The binder covers a surface of strands and adjoining loops, rich in arginine and dotted with hydrophobic side chains, on a DUF4258 domain-containing protein from Micromonosporaceae. Structures and outcomes are all computed, so every statement about binding rests on prediction, not measurement.

Target sequence: MPELWPEGTEWDDGNFGHATAHGISADEIDQVIANGPVYRRNKRGRSADYLALGTTDGGRRVVVAVEWRPATRRVRPITAWEEGQ

Starting antibody Fv: VH: QVQLQESGPGLVKPSETLSLTCTVSGYSITDGDYLGWIRQPPGKGLEWIGSIQVGVTPLYNPSLKTRVTISVDTSKNQFSLKLSSVTAADTAVYYCARSDDDDESDSEYYPGAFDIWGQGTMVTVSS VL: QSALTQPPSASGSPGQSVTISCTGTSSDFGGSTNVSWYQQHPGKAPKLMIYEVSKRPSGVPDRFSGSKSGNTASLTVSGLQAEDEADYYCSSGDLFFPYVFGGGTKLTVL

Structure prediction before any mutation:
Amino acid sequence: MPELWPEGTEWDDGNFGHATAHGISADEIDQVIANGPVYRRNKRGRSADYLALGTTDGGRRVVVAVEWRPATRRVRPITAWEEGQ
Amino acid sequence: QVQLQESGPGLVKPSETLSLTCTVSGYSITDGDYLGWIRQPPGKGLEWIGSIQVGVTPLYNPSLKTRVTISVDTSKNQFSLKLSSVTAADTAVYYCARSDDDDESDSEYYPGAFDIWGQGTMVTVSS
Amino acid sequence: QSALTQPPSASGSPGQSVTISCTGTSSDFGGSTNVSWYQQHPGKAPKLMIYEVSKRPSGVPDRFSGSKSGNTASLTVSGLQAEDEADYYCSSGDLFFPYVFGGGTKLTVL
Repeated sequence: MPELWPEGTEWDDGNFGHATAHGISADEIDQVIANGPVYRRNKRGRSADYLALGTTDGGRRVVVAVEWRPATRRVRPITAWEEGQ
Repeated sequence: QVQLQESGPGLVKPSETLSLTCTVSGYSITDGDYLGWIRQPPGKGLEWIGSIQVGVTPLYNPSLKTRVTISVDTSKNQFSLKLSSVTAADTAVYYCARSDDDDESDSEYYPGAFDIWGQGTMVTVSS
Repeated sequence: QSALTQPPSASGSPGQSVTISCTGTSSDFGGSTNVSWYQQHPGKAPKLMIYEVSKRPSGVPDRFSGSKSGNTASLTVSGLQAEDEADYYCSSGDLFFPYVFGGGTKLTVL
């Protein structure tokens, strides 16, 4: 498939609680996706399709595990965490 | 019998672009393969340059990021390195390598170690 | 930016054990449990000897073992043989910088 160019994030009742459970807010996750992160494929058979490696506006280095939503061209966050320095 | 082989010019002039190709044989490059470039200046240690997975943007060593481009050509079963604006400090043996992504371990998100390496190719930057 | 710290040299006699250390910061070993060790003979490509702290790839003898405590990983080579004389590099990292290498240790078999 072509290089991933998401138009934004997708939030619903099913992902908000899990995606924000590890100290990264939904606004910070939105920032990471908007700031042009590097994508890496996750292993096959997992709920998240990709890992988005990026930074918040405040400079935090964050990984967001996401599902790709081709119909809307958005990524749906599954979980997120701050990575080391 | 999976093999990786580096190819490209062994001599590059300062300020020009170093360009190398890694040819993969014994399997077809597929989505999820983690493919990397590592270099070693003469008598010195190993330095990771960058890595790529098919269909996603490469990840680069921050010290080289502004000068490096890594790409994959699945139709030729090859991946490549371009390093622009070279100086004598870029003289090194350049290795391509593969990390196997189907390890059955605790490392669900993290890439594995480089288990297959090319033989390396010496690139000298000299006027 | 980062490099893992290894002693520049180590030595032992045939049949003895030698341990090579690899020390980083907490961020060098932060979100990753992956510590790898590579052996390199002169003029040859590196060979993977240990991955995921203590696992051996197929074909690597069990006299090579790895461990980690805090920010220090260790490679132990027991029953030293002449062929073990080589340079050894550790590697670790996080998702943003996945392959930080140590400076290397020249192992001499006396």

Numbering runs sequentially along each chain. Binder residues are marked VH or VL, and unmarked residues belong to the target. Each candidate is made from, and compared with, the working design, the best one so far.

What happens with VL L95K, in CDR-L3?

Prediction: The modelled interface deteriorates sharply. The leucine lies against L51, L53, V63, W81 and E83, and its backbone hydrogen-bonds to E83. With lysine, no reliable placement of the binder emerges. Burying a charge in this largely hydrophobic patch is probably costly.

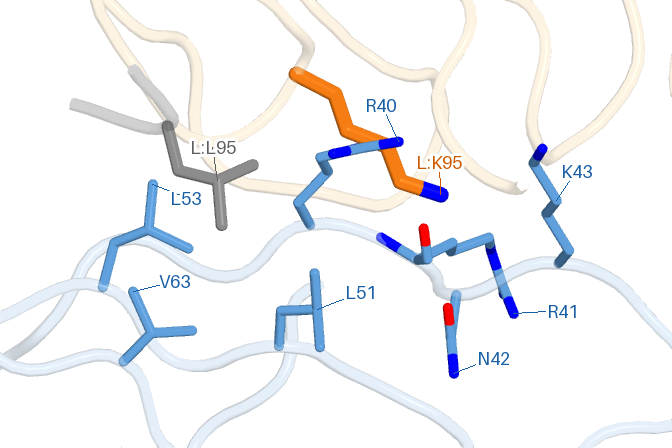
VL L95K, overlaid on the earlier pose near L51, L53 and V63, with the old side chain gray, the new one orange and target residues blue. Each close-up shows one of several predicted models, with close polar atoms joined by dashes; a bond that most other predictions lack is treated as absent in the text.

How does VH D31L + G55A + Y109E + Y110W fare?

Prediction: Binding is expected to suffer greatly, and the complex cannot be modelled with confidence. Originally, VH D31 forms a salt bridge with R41, VH G55 grazes the target's N-terminus, VH Y109 rests against N42, L51 and W81, and VH Y110 hydrogen-bonds to E83. Removing the salt bridge or putting a charge beside L51 could each do harm, but their effects cannot be separated.

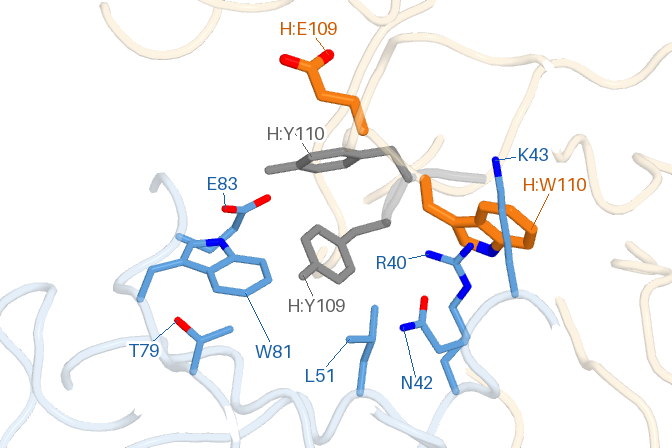
VH Y109E and Y110W, overlaid on the earlier pose near N42, L51, W81 and E83.

What follows from VH S107A + Y110R + P111A + VL F96H?

Prediction: This combination is predicted to weaken binding severely. In the working design, VH S107 has a backbone hydrogen bond to K43, VH Y110 bonds to E83, and VH P111 touches R40. VL F96 nestles among L53, G54, R61, V62, V63 and E83. The candidate has no dependable pose. A smaller, more polar ring at VL 96 is one plausible cause among several.

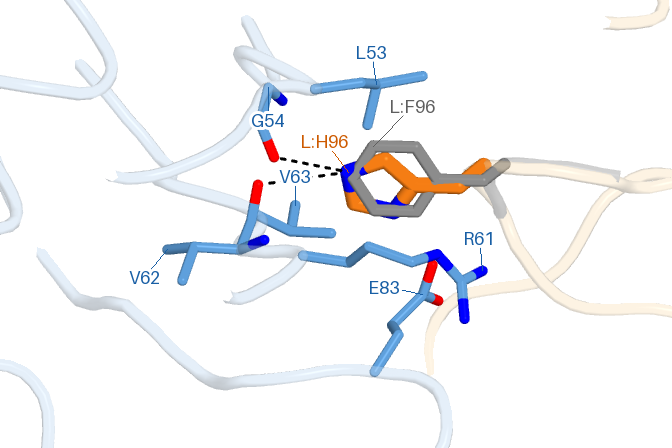
VL F96H with L53, G54, R61, V62, V63 and E83.

What does VH T30D do in CDR-H1?

Prediction: Predicted binding is improved. The threonine has no lasting contact with the target, whereas aspartate forms a salt bridge with R44. Backbone hydrogen bonds also appear from VH D103 and VH S105 to R46, while VL S27 leaves Q85. An acid plausibly suits this basic loop. The working design takes on VH T30D.

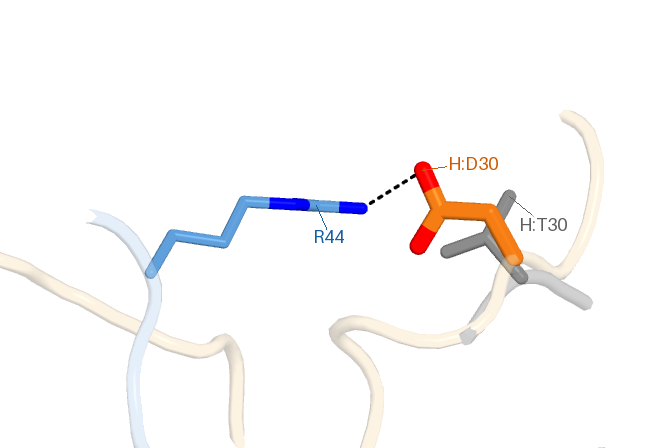
VH T30D beside R44.

What is the effect of VH T57D, in CDR-H2?

Prediction: The modelled interface improves. The threonine's backbone hydrogen bond to R40 disappears, and the aspartate sits near E3, another negative charge. Elsewhere, VH Y109 gains contact with T79. These contacts do not readily explain the gain. VH T57D is carried forward.

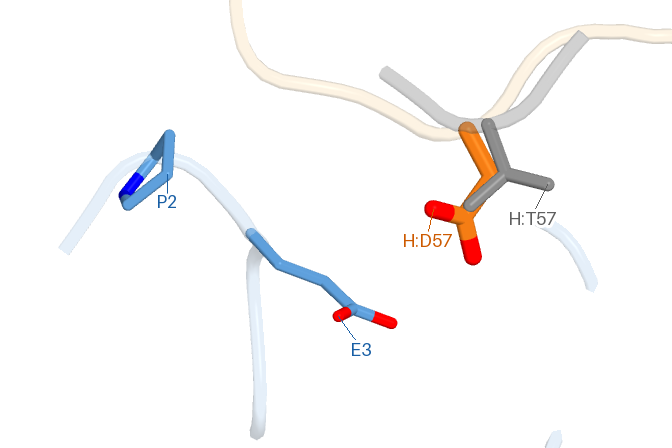
VH T57D with P2 and E3.

How does the interface respond to VH Q53Y, in CDR-H2?

Prediction: The substitution is expected to hurt. Glutamine touches R41 and hydrogen-bonds to its backbone. Tyrosine lies against both R40 and R41 but lacks that bond. VH Y109 exchanges T79 for N42, and VH P111 meets R40. The added contact apparently does not compensate for a well-placed amide, so glutamine stays.

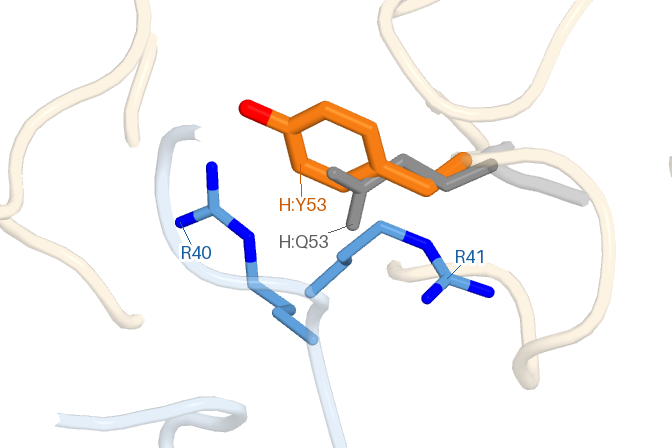
VH Q53Y beside R40 and R41.

What comes of VL N34E, in CDR-L1?

Prediction: Predicted binding is reduced. Neither asparagine nor glutamate makes a persistent target contact, but VH D101 loses its hydrogen bond to the R44 backbone. The effect may be indirect, through the acidic CDR-H3. Extra negative charge is evidently not favored everywhere, and the substitution is dropped.

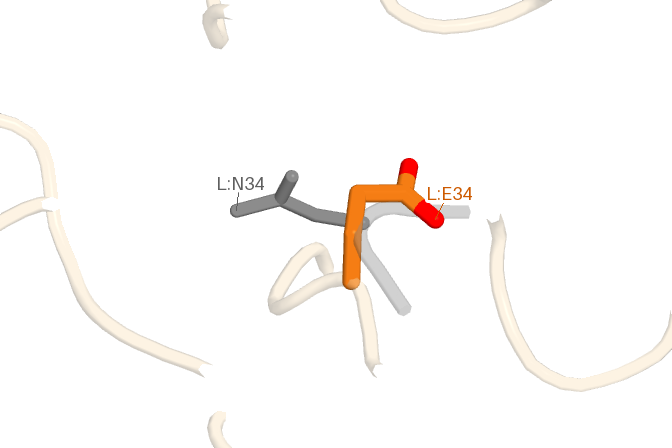
VL N34E, with no target residue near enough to draw.

What happens when the substitution is VL L95I?

Prediction: It is predicted to impair binding heavily. Leucine in the working design contacts L51, V63 and W81. Isoleucine keeps V63 and the backbone hydrogen bond to E83, but leans toward L53 and E83 and away from L51 and W81. Isoleucine branches closer to the backbone, so this result and the lysine one suggest that the site needs leucine's shape as well as its hydrophobicity.

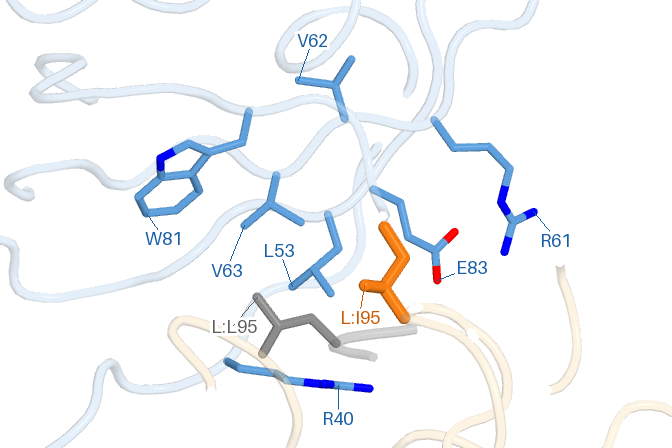
VL L95I among L53, V63, W81 and E83.

Where does VH V54Y, in CDR-H2, leave the design?

Prediction: The modelled interface deteriorates. Both residues make the backbone hydrogen bond to R41. With tyrosine, however, VH D30 and VH D31 lose their salt bridges to R44, and VH D31 loses contact with R41. The bulky ring may disturb the neighboring CDR-H1. Valine is retained.

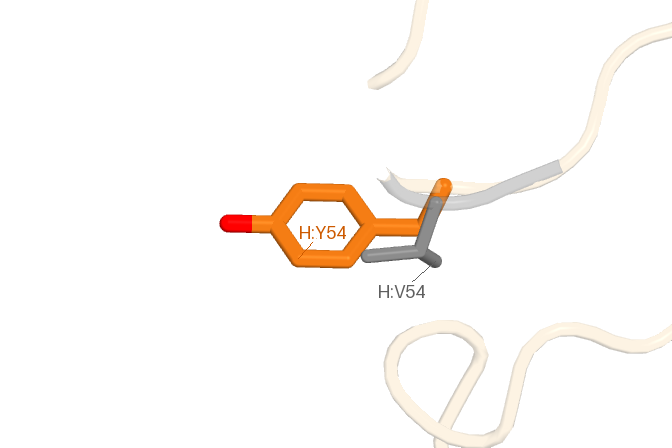
VH V54Y, with no target residue in drawing range.

What about VH V56M, in the same loop?

Prediction: Predicted binding is essentially unchanged. Valine touches Y39 and Y50, and the longer methionine also reaches R40 and R41. VH Y109 trades T79 for N42 and VL L95 picks up L53, while VH D101 loses its bond to the R44 backbone. There seems to be room for a larger side chain, with gains and losses cancelling here. The working design keeps valine.

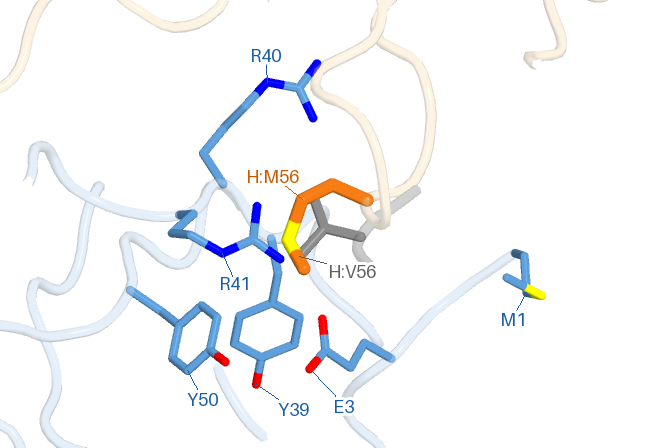
VH V56M with Y39, R40, R41 and Y50.

What does VH Y109S do in CDR-H3?

Prediction: Predicted binding is greatly reduced. The tyrosine spans L51, A65, T79 and W81. Serine instead touches V63 and makes a backbone hydrogen bond to R40 as the binder settles into a different position. CDR-H1 gains backbone bonds to R41 and R44, but VH D30 and VH D101 lose a salt bridge and a hydrogen bond, respectively, with R44. The ring probably anchors the binder, which also fits the earlier candidate with glutamate here.

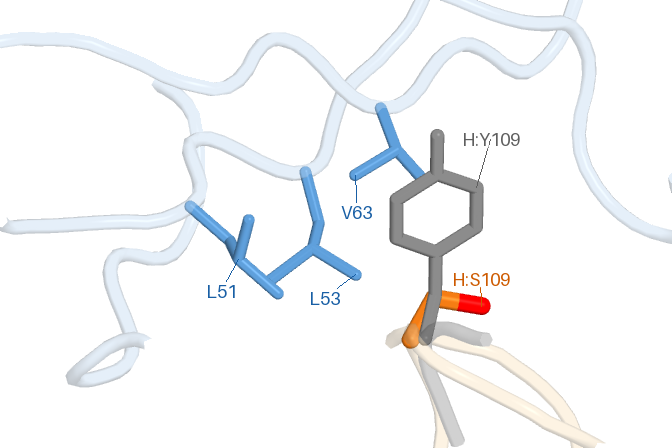
VH Y109S near L51, L53 and V63, with the old binder overlaid on the new pose.

How does VL D94G, in CDR-L3, turn out?

Prediction: It is expected to hurt badly. The aspartate forms a salt bridge with R61 and touches E83 despite their matching charges. Glycine holds no stable contact, and the binder moves. VH E108 finds A48 and I78, but VH Q53 and VH V54 lose contacts with R41, and the salt bridge from VH D31 to R44 breaks. Losing the charge pair, perhaps along with loop stiffness, may unseat the whole interface.

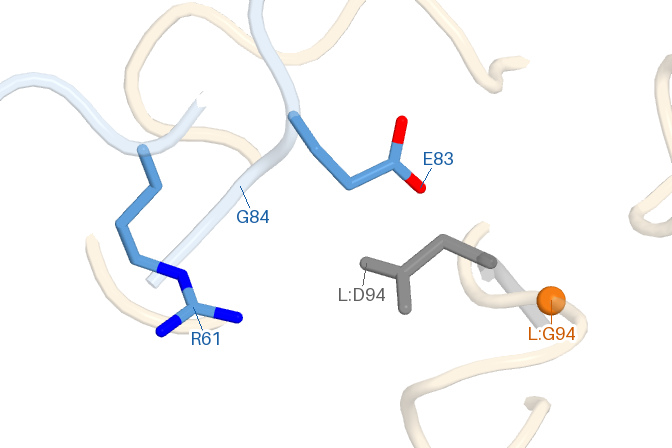
VL D94G with R61, E83 and G84.

What is the outcome of VL F96S?

Prediction: The modelled interface deteriorates drastically. Phenylalanine covers L53, G54, V63 and their neighbors, while the serine version yields no trustworthy complex. Here the position changes alone, and a small polar side chain probably leaves the patch unfilled. The earlier candidate containing histidine is consistent with a need for a large nonpolar residue.

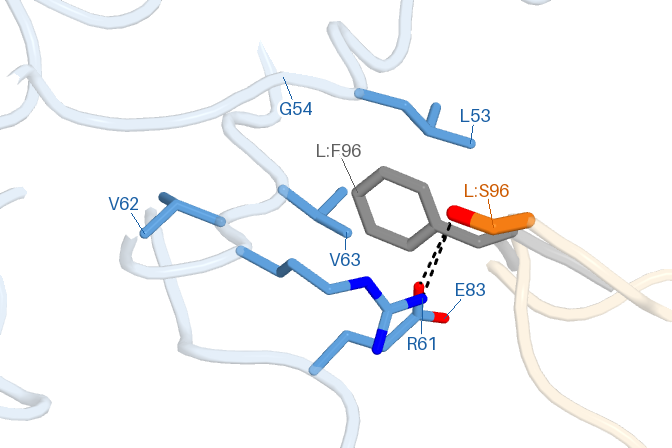
VL F96S with L53, G54, R61, V62, V63 and E83.

How does VH S107N, in CDR-H3, compare?

Prediction: The substitution is predicted to weaken binding. Serine makes a backbone hydrogen bond to K43, which asparagine only brushes. Also lost are the VH D101 bond to R44, the VH E108 salt bridge with R46 and the VH Y109 contact with T79. Serine may support the loop shape that lines these residues up, and it stays.

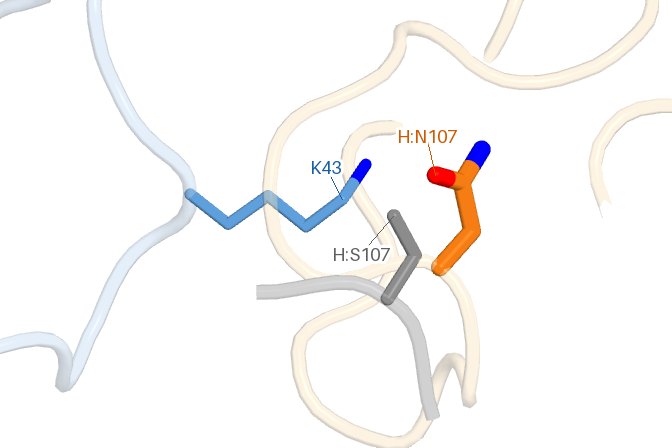
VH S107N beside K43.

What results from VH V56L + D57S + D106E + VL D94N?

Prediction: Together they are expected to hurt. VH L56 adds R40 and R41 to valine's contacts. VH S57 replaces the acid near E3 and restores a backbone hydrogen bond to R40, while VH 106 has no regular target contact in either form. VL N94 still touches E83 but loses the R61 salt bridge, and the CDR-H1 salt bridges to R44 vanish. The missing acid at VL 94 is a reasonable suspect, given the glycine result, but no substitution is isolated. None is kept.

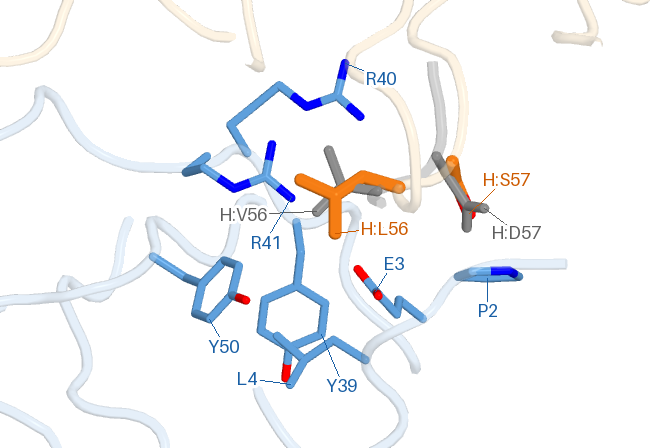
VH V56L and D57S with E3, Y39, R40, R41 and Y50.

What results from VH Y34D + V56L + VL S32G + F97V?

Prediction: The combination is predicted to strengthen binding. VH Y34, in CDR-H1, only skims R40, whereas aspartate forms a salt bridge with it. VH L56 extends beyond Y39 and Y50 to L4, R40 and R41. Neither VL position engages the target consistently, before or after. VH Q53 gains contact with R40, and VH Y109 loses T79. The new charge pair and broader packing may both contribute, but credit belongs to the set, which enters the working design.

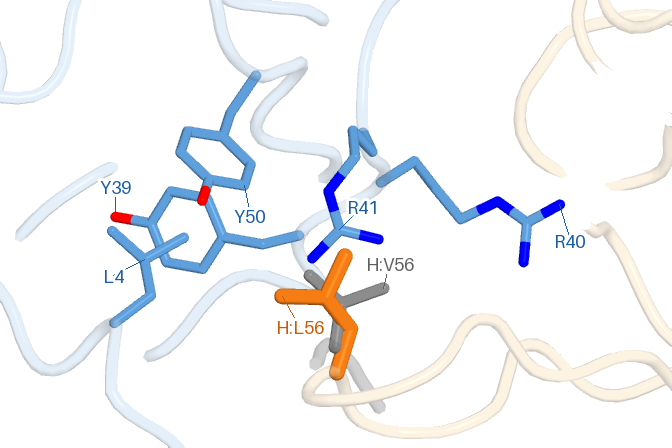
VH V56L with L4, Y39, R40, R41 and Y50.

This last candidate is the best overall. It differs from the start by VH T30D + Y34D + V56L + T57D + VL S32G + F97V. Its interface is modelled with confidence, and its predicted binding is greatly improved over the starting design.

Final sequences: VH: QVQLQESGPGLVKPSETLSLTCTVSGYSIDDGDDLGWIRQPPGKGLEWIGSIQVGLDPLYNPSLKTRVTISVDTSKNQFSLKLSSVTAADTAVYYCARSDDDDESDSEYYPGAFDIWGQGTMVTVSS VL: QSALTQPPSASGSPGQSVTISCTGTSSDFGGGTNVSWYQQHPGKAPKLMIYEVSKRPSGVPDRFSGSKSGNTASLTVSGLQAEDEADYYCSSGDLFVPYVFGGGTKLTVL

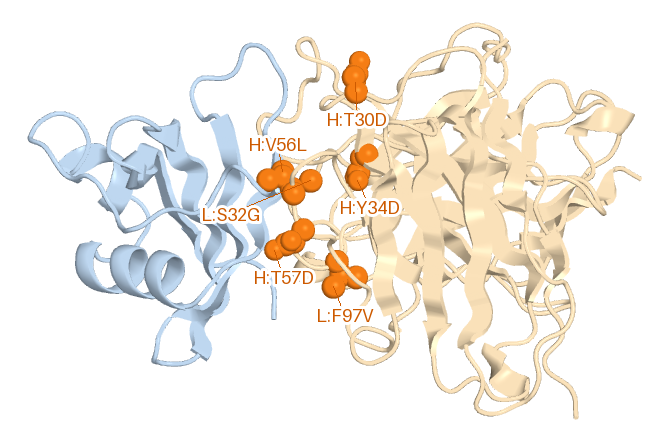
The final complex, with the target pale blue, the binder pale orange and side chains that differ from the start as orange spheres.

For this target, the predictions favor a closely fitted hydrophobic center with acids placed against the surrounding arginines. The center calls for leucine at VL 95 against L51, V63 and W81, phenylalanine at VL 96 over L53 and V63, and tyrosine at VH 109 against L51, A65 and W81. VH 56 accepts a larger nonpolar side chain beside Y39 and Y50, though size alone brings no predicted gain.

Around the center, the favored model pairs VL D94 with R61, VH D34 with R40, VH D31 and VH D101 with R44, and VH E108 with R46. Aspartate is also preferred at VH 30 and VH 57, although neither shows a lasting salt bridge in the final model. VH Q53, VH V54 and VH S107 are worth keeping for their hydrogen bonds to R41 and K43.

The predictions argue against charged or small polar residues in the center, isoleucine at VL 95, tyrosine at VH 53 or VH 54, removal of the acid at VL 94, and an added acid at VL 34, where it finds no target partner.